# Shaping an antibody against a mycobacterial CdiI immunity protein

The surface this antibody Fv covers is a patch of helices and loops on a CdiI immunity protein domain-containing protein from Mycobacteriaceae. It mixes aromatic and other nonpolar side chains with charged ones.

Target sequence: MTLGDDFSLSDAIALYLKRYPGKNDEEFNAQYGSASDSALAGVKSILREAMQIEPDWDRLSLNEAGDYVESVIHDRYPDLNAKALEAIGNYYTFLMR

Starting antibody: VH: QVQLVQSGAEVKKPGSSVKVSCKASGYTFSNSPYSWVRQAPGQGLEWMGRIPGHDGTTNYAQKFQGRVTITADKSTSTAYMELSSLRSEDTAVYYCARIDLGILDGAVLDYWGQGTTVTVSS VL: QSVLTQPPSASGTPGQRVTISCSGSSSNIGDYGVNWYQQLPGTAPKLLIYDALLDPRGVPDRFSGSKSGTSASLAISGLQSEDEADYYCAAWDGSSLTIVFGGGIKLTVL

Modelled complex:
């Protein structure tokens, strides 16, 4: 299933990452029910894309790299809201700490 | 073609140190973190620690805290693991592995080096 | 002692389905994902399975993983002689902030 339009991707990202680095599967599955697999695939697709962005580590600190990743993802997905973008940035900086 | 190539086998005396290298190719080194895992003869896998390729914060398993130093040199695309105060029980194959960037928690090791045998004997 | 518990061995015959178990705790398998490695004799471990939504690289679809609570399973259907190897489960552990491994299970194909 590719990214679907039958749920808010921003809300799915924020909910999935609510307790990051801990998982939030129980609350996520309760929210999305039979759509959980589709919603999770959309979230993970964006998170995978974010981790392939290549900040200029010679110029940027870790937190600046996270901000850069947020800006690139926002350019590609203009409909993502600030809460989702911040969650993606925190996800990136945790993995790259 | 992602590749991690490690330095060659080493024979060391107790009390000395060993430094193993892990050279990455086929991708941008700075955009991946790396783990070190060892395996004593006939034993299972034991995680030692990790470092991001951009020289961020290291994280070490408690067992090795104080004896292990993990470093990264992005100019040569090489990660290093140095283990000091060697004992006979440190005889093992030492692996470097890349952490998969598309996962939830950074615990998935998607590419492994060939391993470096370190033998500690008097 | 490994943090994750696996039986030391398992066996099967060609064509059978075998299931390899892994037991952990809320601080690792319970709160985080589980992944699986195959180690053929004399070689480095190879990633088999991580998170059901991410494709394993080059791994036949007769391998599958599942988890329930603090336990996980690796299933191999259509068992082949080339599947004879050591298998390790692994997870992030949030209480120690480390990667933890099972003790490994030797699978013998009879």
């Amino acid at each position: 299933m590719t990214l679907g339009d039958d749920f808010s991707l921003s809300d799915a990202i924020a909910l999935y990452l609510k307790r990051y680095p801990g998982k939030n599967d129980e609350e996520f599955n309760a929210q999305y029910g039979s759509a959980s697999d589709s919603a999770l695939a959309g979230v993970k697709s964006i998170l995978r894309e974010a981790m392939q962005i290549e900040p200029d580590w010679d110029r940027l600190s870790l937190n600046e790299a996270g901000d850069y990743v947020e800006s690139v993802i926002h350019d590609r997905y203009p409909d993502l809201n600030a809460k989702a973008l911040e969650a993606i940035g925190n996800y990136y900086t945790f993995l790259m700490r | 073609q992602v590749q991690l190539v490690q330095s060659g086998a080493e024979v060391k005396k107790p009390g000395s140190s060993v430094k193993v290298s892990c050279k990455a190719s086929g991708y941008t080194f700075s955009n991946s973190p790396y783990s070190w895992v060892r395996q004593a003869p006939g034993q299972g896998l034991e995680w030692m620690g990790r470092i991001p390729g951009h020289d961020g914060t290291t994280n070490y398993a408690q067992k090795f805290q104080g004896r292990v130093t993990i470093t990264a040199d992005k100019s040569t695309s090489t990660a290093y693991m140095e283990l000091s105060s060697l004992r006979s029980e440190d005889t093992a194959v030492y692996y470097c592995a890349r952490i998969d960037l598309g996962i939830l928690d950074g615990a998935v090791l998607d590419y492994w080096g060939q391993g470096t045998t370190v033998t500690v004997s008097s | 002692q490994s943090v994750l518990t696996q039986p030391p061995s398992a066996s099967g015959t060609p064509g059978q389905r075998v299931t390899i178990s892994c037991s952990g705790s809320s601080s690792n398998i319970g709160d985080y994902g589980v992944n699986w490695y195959q180690q053929l004799p004399g070689t480095a471990p190879k990633l088999l399975i991580y998170d059901a939504l991410l494709d394993p690289r080059g791994v036949p679809d007769r391998f599958s993983g599942s988890k329930s609570g603090t336990s996980a399973s690796l299933a191999i259907s259509g068992l082949q002689s080339e599947d004879e190897a050591d298998y390790y489960c692994a997870a992030w552990d949030g209480s120690s902030l480390t990667i933890v491994f099972g003790g490994g299970i030797k699978l013998t194909v009879l």

All structures and binding outcomes here are computed predictions, and none has been measured experimentally. H: and L: mark the antibody's heavy and light chains, and unprefixed residues belong to the target. Numbering is sequential along each chain. Each mutant is built on and compared with the running best, initially the starting antibody.

## CDR-H1, CDR-H2 and CDR-L2

What does H:Ser32Gly do in CDR-H1, where the serine only grazes Met96?

Prediction: The swap is predicted to weaken binding greatly and is dropped. No reliable bound arrangement emerges. So faint a contact hardly explains this, but glycine may loosen the loop.

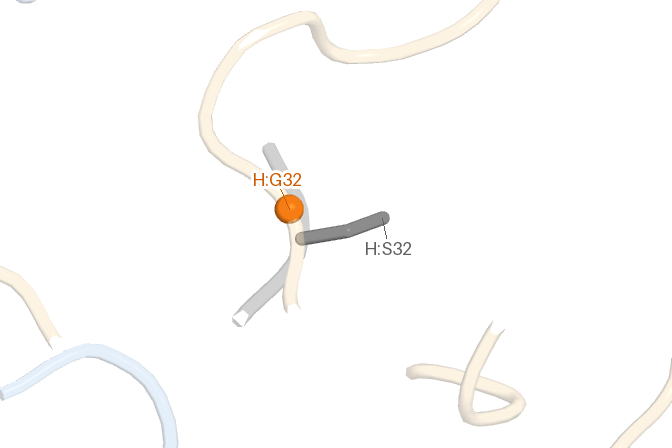
H:Ser32Gly, with no target residue near enough to draw; close-ups show old side chains in gray, new ones in orange and target residues in blue. These views use one predicted model apiece and draw its polar contacts as dashes; the text counts only contacts that most of the models share.

In CDR-H2, H:Pro52 rests against Arg97. What follows from H:Pro52Ala?

Prediction: Predicted binding is much weaker, so proline stays. Alanine only brushes Met96 and Arg97, although H:His54 gains contact with Leu62. The proline ring probably supplies both packing and loop shape.

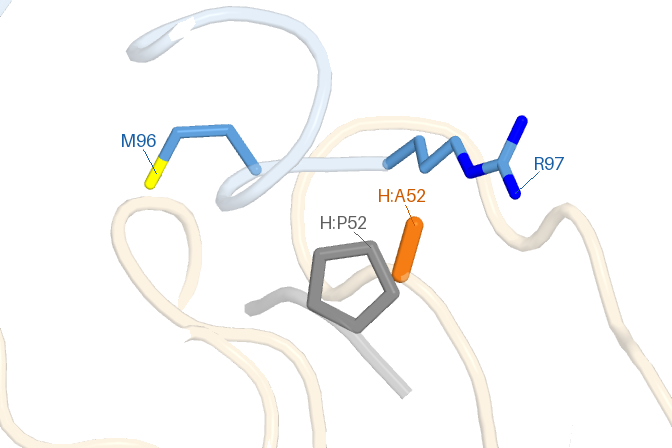
H:Pro52Ala beside Met96 and Arg97.

H:Thr28 hydrogen-bonds to Glu54, H:Ser30 lies against Trp57, and H:Asn31 touches Glu54 while hydrogen-bonding to Trp57. In CDR-L2, H:Asn31's light-chain partner in this mutant, L:Asp51, forms a salt bridge with Lys44. How do H:Thr28Lys, H:Ser30Asn, H:Asn31Met and L:Asp51Gly fare together?

Prediction: The set is predicted to be strongly deleterious and is discarded. The antibody cannot be placed with confidence. Lost polar pairings are a plausible cause, but no single swap can be blamed.

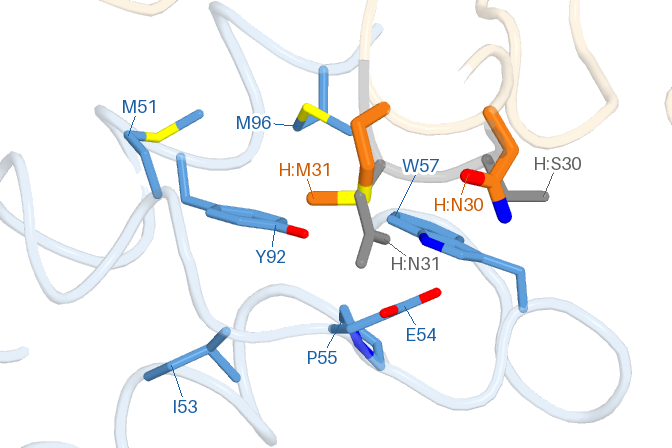
H:Asn31Met and H:Ser30Asn with target residues including Glu54, Pro55 and Trp57.

## CDR-H3 and the patch around Met96

H:Gly102 in CDR-H3 lightly touches Arg48 and Tyr91. What happens with H:Gly102Asn?

Prediction: This swap is predicted to strengthen binding and joins the running best. Asparagine only skims Arg48. L:Asp31 trades a backbone hydrogen bond with Lys23 for packing, H:Ile103 loses its backbone bond to Tyr91, and H:Leu104 leaves Tyr16. These contacts do not explain the gain.

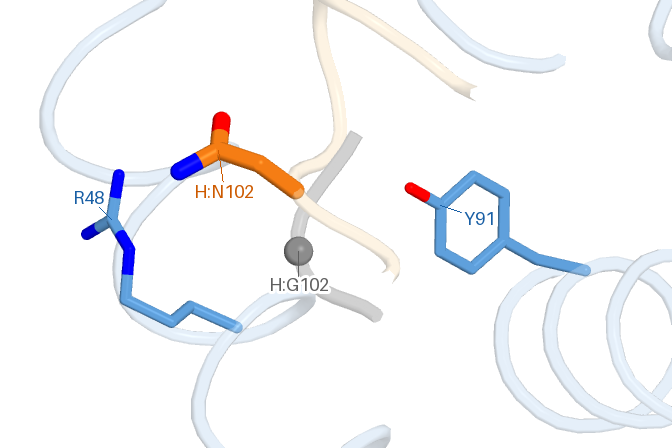
H:Gly102Asn near Arg48 and Tyr91.

H:Pro33 in CDR-H1 sits against Met96, while H:His54 in CDR-H2 contacts Trp57 and hydrogen-bonds to the Met96 backbone. Neither H:Ile103 nor L:Gly33 in CDR-L1 has a steady target partner. What comes of combining H:Pro33Ile, H:His54Tyr, H:Ile103Gly and L:Gly33Asp?

Prediction: The combination is predicted to be beneficial, and all four swaps carry forward. H:Ile33 keeps the Met96 contact, H:Tyr54 adds Met96 packing to histidine's interactions, H:Gly103 grazes Tyr91 and Leu95, and L:Asp33 forms a salt bridge with Lys23. H:Leu104 now meets Tyr16 and Tyr91, and its backbone bonds to Tyr20. H:Leu101 releases Leu95, and L:Asp31 releases Lys23. Fuller packing and the new charge pair may both help, but their contributions cannot be separated.

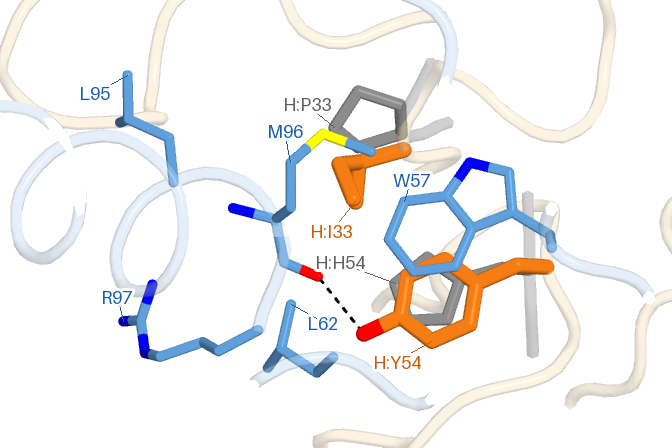
H:His54Tyr and H:Pro33Ile with Trp57, Leu62, Leu95, Met96 and Arg97.

H:Leu101 in CDR-H3 nestles against Met51 and Met96. How does its isomer perform in H:Leu101Ile?

Prediction: Predicted binding is weaker, and leucine remains. Isoleucine keeps Met51 but loses Met96, while H:Asn102 gains a hydrogen bond to Gln52. Branching nearer the backbone seems to prevent it from spanning both methionines.

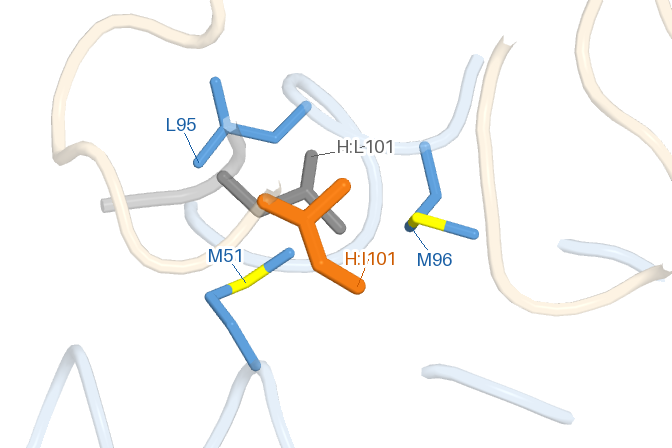
H:Leu101Ile among Met51, Leu95 and Met96.

H:Tyr54 lies against Trp57 and Met96 and hydrogen-bonds to the latter's backbone. What is the effect of H:Tyr54Lys?

Prediction: The swap is predicted to weaken binding and is not kept. Lysine makes the same kinds of contact. Elsewhere, H:Leu101 loses Met96, H:Leu104 exchanges its Tyr20 bond for contact with Lys44 and Leu47, and L:Tyr32 bonds to the Pro21 backbone. A ring may suit this nonpolar patch better than a flexible, charged chain.

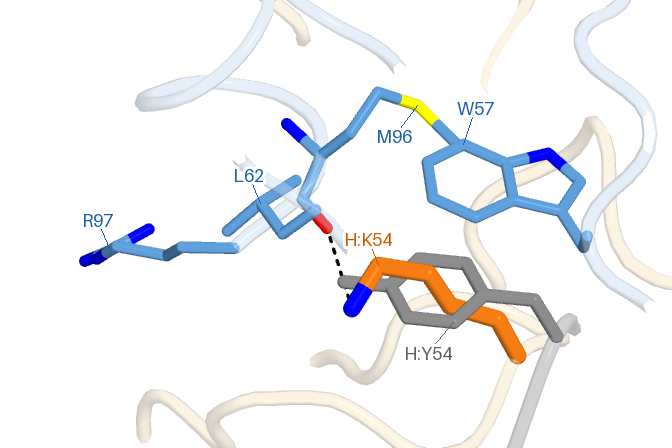
H:Tyr54Lys with Trp57, Leu62, Met96 and Arg97.

What does H:Ile33Gln do, given that the isoleucine leans on Met96?

Prediction: It is predicted to be deleterious, so isoleucine stays. Glutamine retains Met96 and hydrogen-bonds to the Leu95 backbone, while H:Leu104 reaches Lys44 and L:Tyr32 bonds to the Pro21 backbone. The added contacts may not repay the cost of stripping water from an amide.

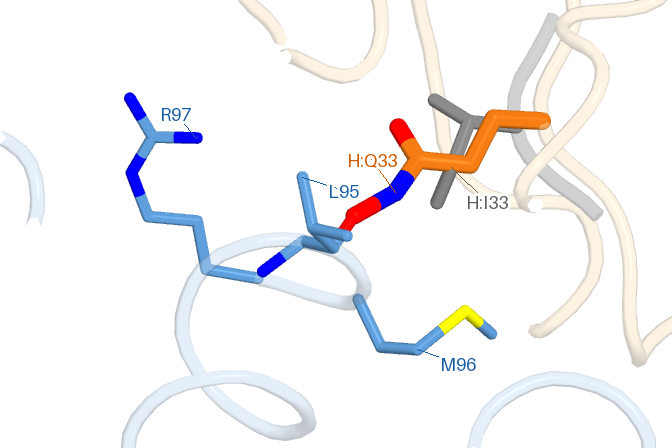
H:Ile33Gln beside Leu95, Met96 and Arg97.

## Polar contacts at Arg48 and Glu54

In the running best, H:Asn102 rests on Arg48. What results from H:Asn102Glu?

Prediction: The swap is predicted to be neutral, and asparagine is retained. Glutamate keeps the packing and adds a salt bridge with Arg48. Competition from water may leave that pair with little net value.

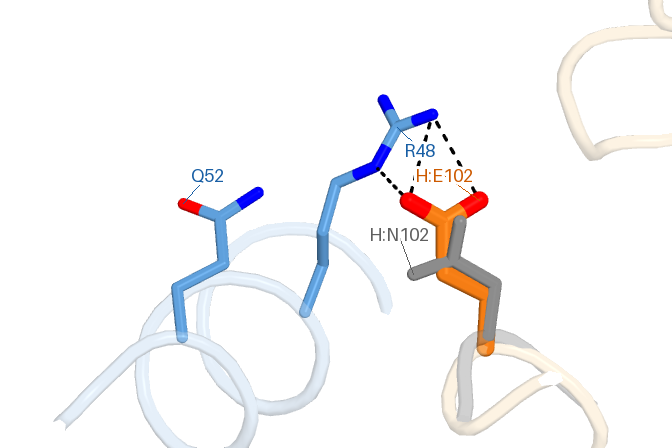
H:Asn102Glu near Arg48 and Gln52.

H:Thr28 in CDR-H1 touches and hydrogen-bonds to Glu54. How does H:Thr28Asn compare?

Prediction: Predicted binding is essentially unchanged, and threonine stays. Asparagine reproduces both interactions, suggesting that either small hydrogen-bond donor serves.

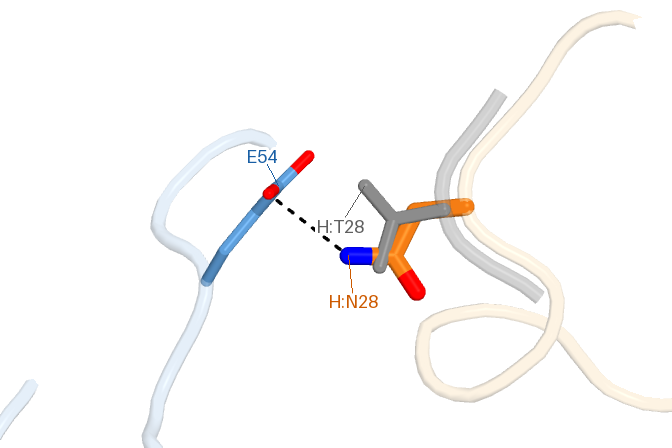
H:Thr28Asn next to Glu54.

## The Lys23 region and the surrounding interface

H:Ile33 contacts Met96, and H:Leu104 meets Tyr16 and Tyr91 while its backbone bonds to Tyr20. H:Asp105 and L:Asp33 each form a salt bridge with Lys23. What do H:Ile33Trp, H:Leu104Ile, H:Asp105Asn and L:Asp33Phe do together?

Prediction: They are predicted to weaken binding sharply, and none is kept. The modelled complex is too uncertain to give contacts. Removing both acids from Lys23 or crowding Met96 could be responsible.

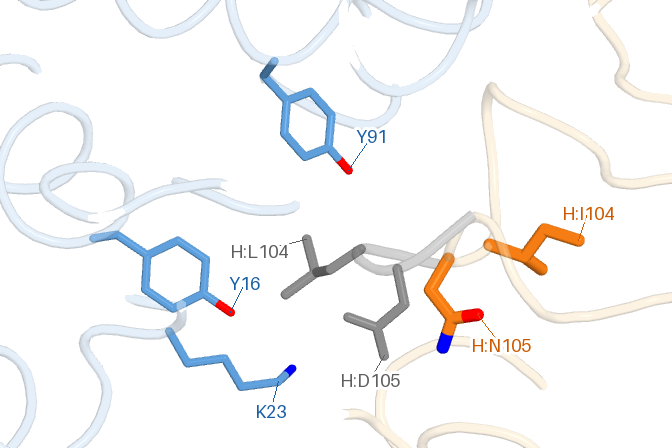
H:Leu104Ile and H:Asp105Asn overlaid on the earlier design's pose, with Tyr16, Lys23 and Tyr91.

What about H:Asp105Val alone, at the CDR-H3 aspartate paired with Lys23?

Prediction: Predicted binding is far weaker, so aspartate remains. No dependable pose is found. This isolated swap suggests that the charge pair matters, although valine could also distort the loop.

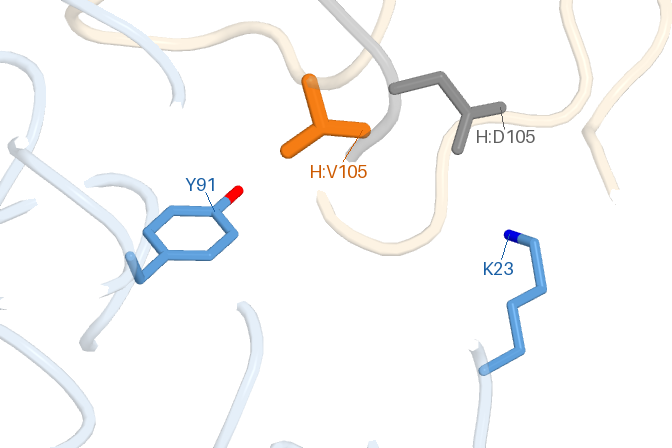
H:Asp105Val placed on the earlier design's pose, beside Lys23 and Tyr91.

H:Thr28 bonds to Glu54, H:Pro52 now only brushes Met96 and Arg97, H:Tyr54 covers Trp57 and Met96, and H:Leu104 engages Tyr16, Tyr20 and Tyr91. How does a mutant with H:Thr28Arg, H:Pro52Glu, H:Tyr54Phe and H:Leu104Ile fare?

Prediction: It is predicted to be highly deleterious and is set aside. Its placement on the target is unresolved. Losing the proline may contribute, as the alanine mutant suggests, but the other swaps could too.

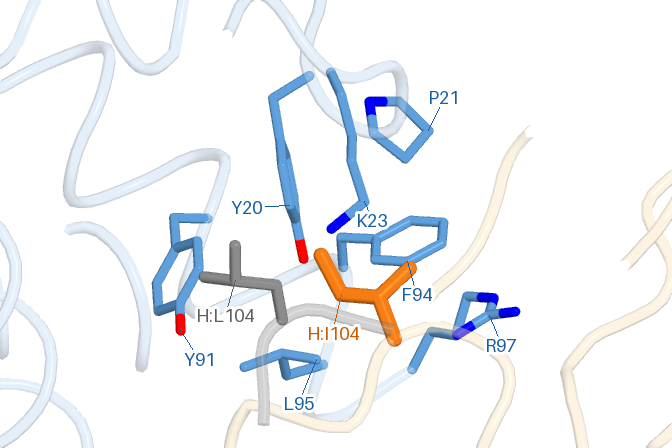
H:Leu104Ile superimposed on the earlier design's pose, with target residues including Tyr20, Lys23 and Tyr91.

H:Leu104 in CDR-H3 sits against Tyr16 and Tyr91, with its backbone bonded to Tyr20. What does H:Leu104Glu do?

Prediction: Predicted binding is stronger, and this mutant becomes the running best. Glutamate preserves those contacts, hydrogen-bonds to Tyr16 and forms salt bridges with Lys23 and Lys44. Its methylene groups probably stand in for leucine while its carboxylate complements the lysines.

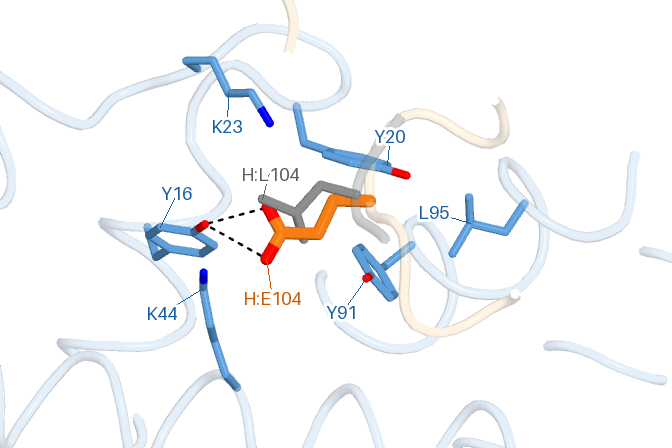
H:Leu104Glu among Tyr16, Tyr20, Lys23, Lys44, Tyr91 and Leu95.

## The light-chain edge and Arg97

L:Leu54 in CDR-L2 makes glancing contact with Arg48. What follows from L:Leu54Trp?

Prediction: The swap is predicted to be neutral and is not adopted. Tryptophan finds no lasting target contact, so its extra surface apparently goes unused.

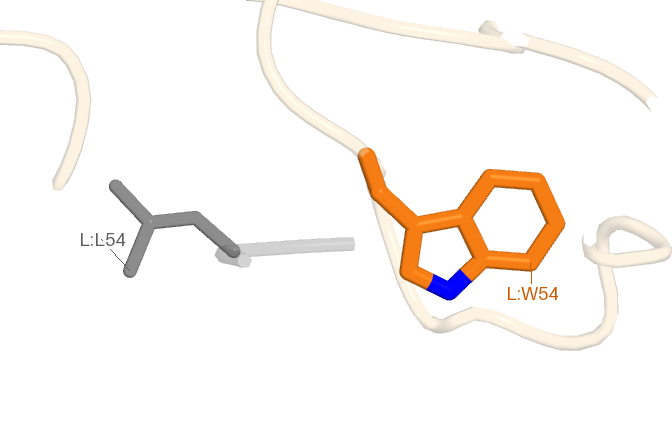
L:Leu54Trp with the old binder overlaid on the new pose and no target residue near enough to draw.

H:Thr28 bonds to Glu54, and H:Tyr54 covers Trp57 and Met96, bonding to the latter's backbone. H:Arg50 in CDR-H2 hydrogen-bonds to the Arg97 backbone despite their like charges, and L:Trp92 in CDR-L3 skims Arg97. What is the joint effect of H:Thr28Arg, H:Arg50Ser, H:Tyr54Phe and L:Trp92Asn?

Prediction: The set is predicted to weaken binding greatly, leaving the running best unchanged. No trustworthy complex emerges. Lost hydrogen bonds may matter, but no swap is isolated.

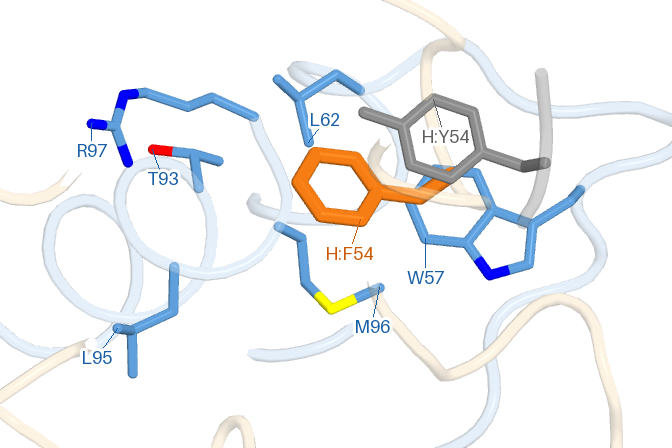
H:Tyr54Phe laid over the earlier design's pose, with target residues including Trp57, Met96 and Arg97.

## What the target wants

The overall best design carries H:Pro33Ile, H:His54Tyr, H:Gly102Asn, H:Ile103Gly, H:Leu104Glu and L:Gly33Asp. Its predicted binding is much stronger than the starting antibody's, and its interface is modelled with confidence.

Final antibody: VH: QVQLVQSGAEVKKPGSSVKVSCKASGYTFSNSIYSWVRQAPGQGLEWMGRIPGYDGTTNYAQKFQGRVTITADKSTSTAYMELSSLRSEDTAVYYCARIDLNGEDGAVLDYWGQGTTVTVSS VL: QSVLTQPPSASGTPGQRVTISCSGSSSNIGDYDVNWYQQLPGTAPKLLIYDALLDPRGVPDRFSGSKSGTSASLAISGLQSEDEADYYCAAWDGSSLTIVFGGGIKLTVL

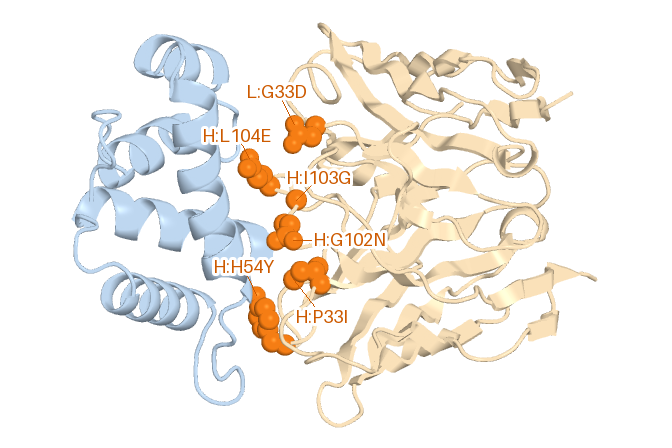
The whole final complex, with the target pale blue, the binder pale orange and side chains that differ from the start as orange spheres.

The predictions favor acidic side chains facing Lys23 and Lys44. H:Glu104 reaches both, H:Asp105 and L:Asp33 pair with Lys23, and L:Asp51 pairs with Lys44. Single swaps support the two heavy-chain acids, whereas an added salt bridge to Arg48 brings no predicted gain.

Around Met51, Trp57 and Met96, they favor well-fitted nonpolar and aromatic side chains: H:Leu101, H:Ile33 and H:Tyr54. Small polar residues, H:Thr28 and H:Asn31, supply hydrogen bonds to Glu54. H:Ser32, H:Pro52 and H:Asn102 may matter more for loop shape than for contact.

The predictions argue against removing the acid at H:Asp105, placing lysine or glutamine against Met96, shifting the branch point of H:Leu101, or trimming H:Ser32 or H:Pro52.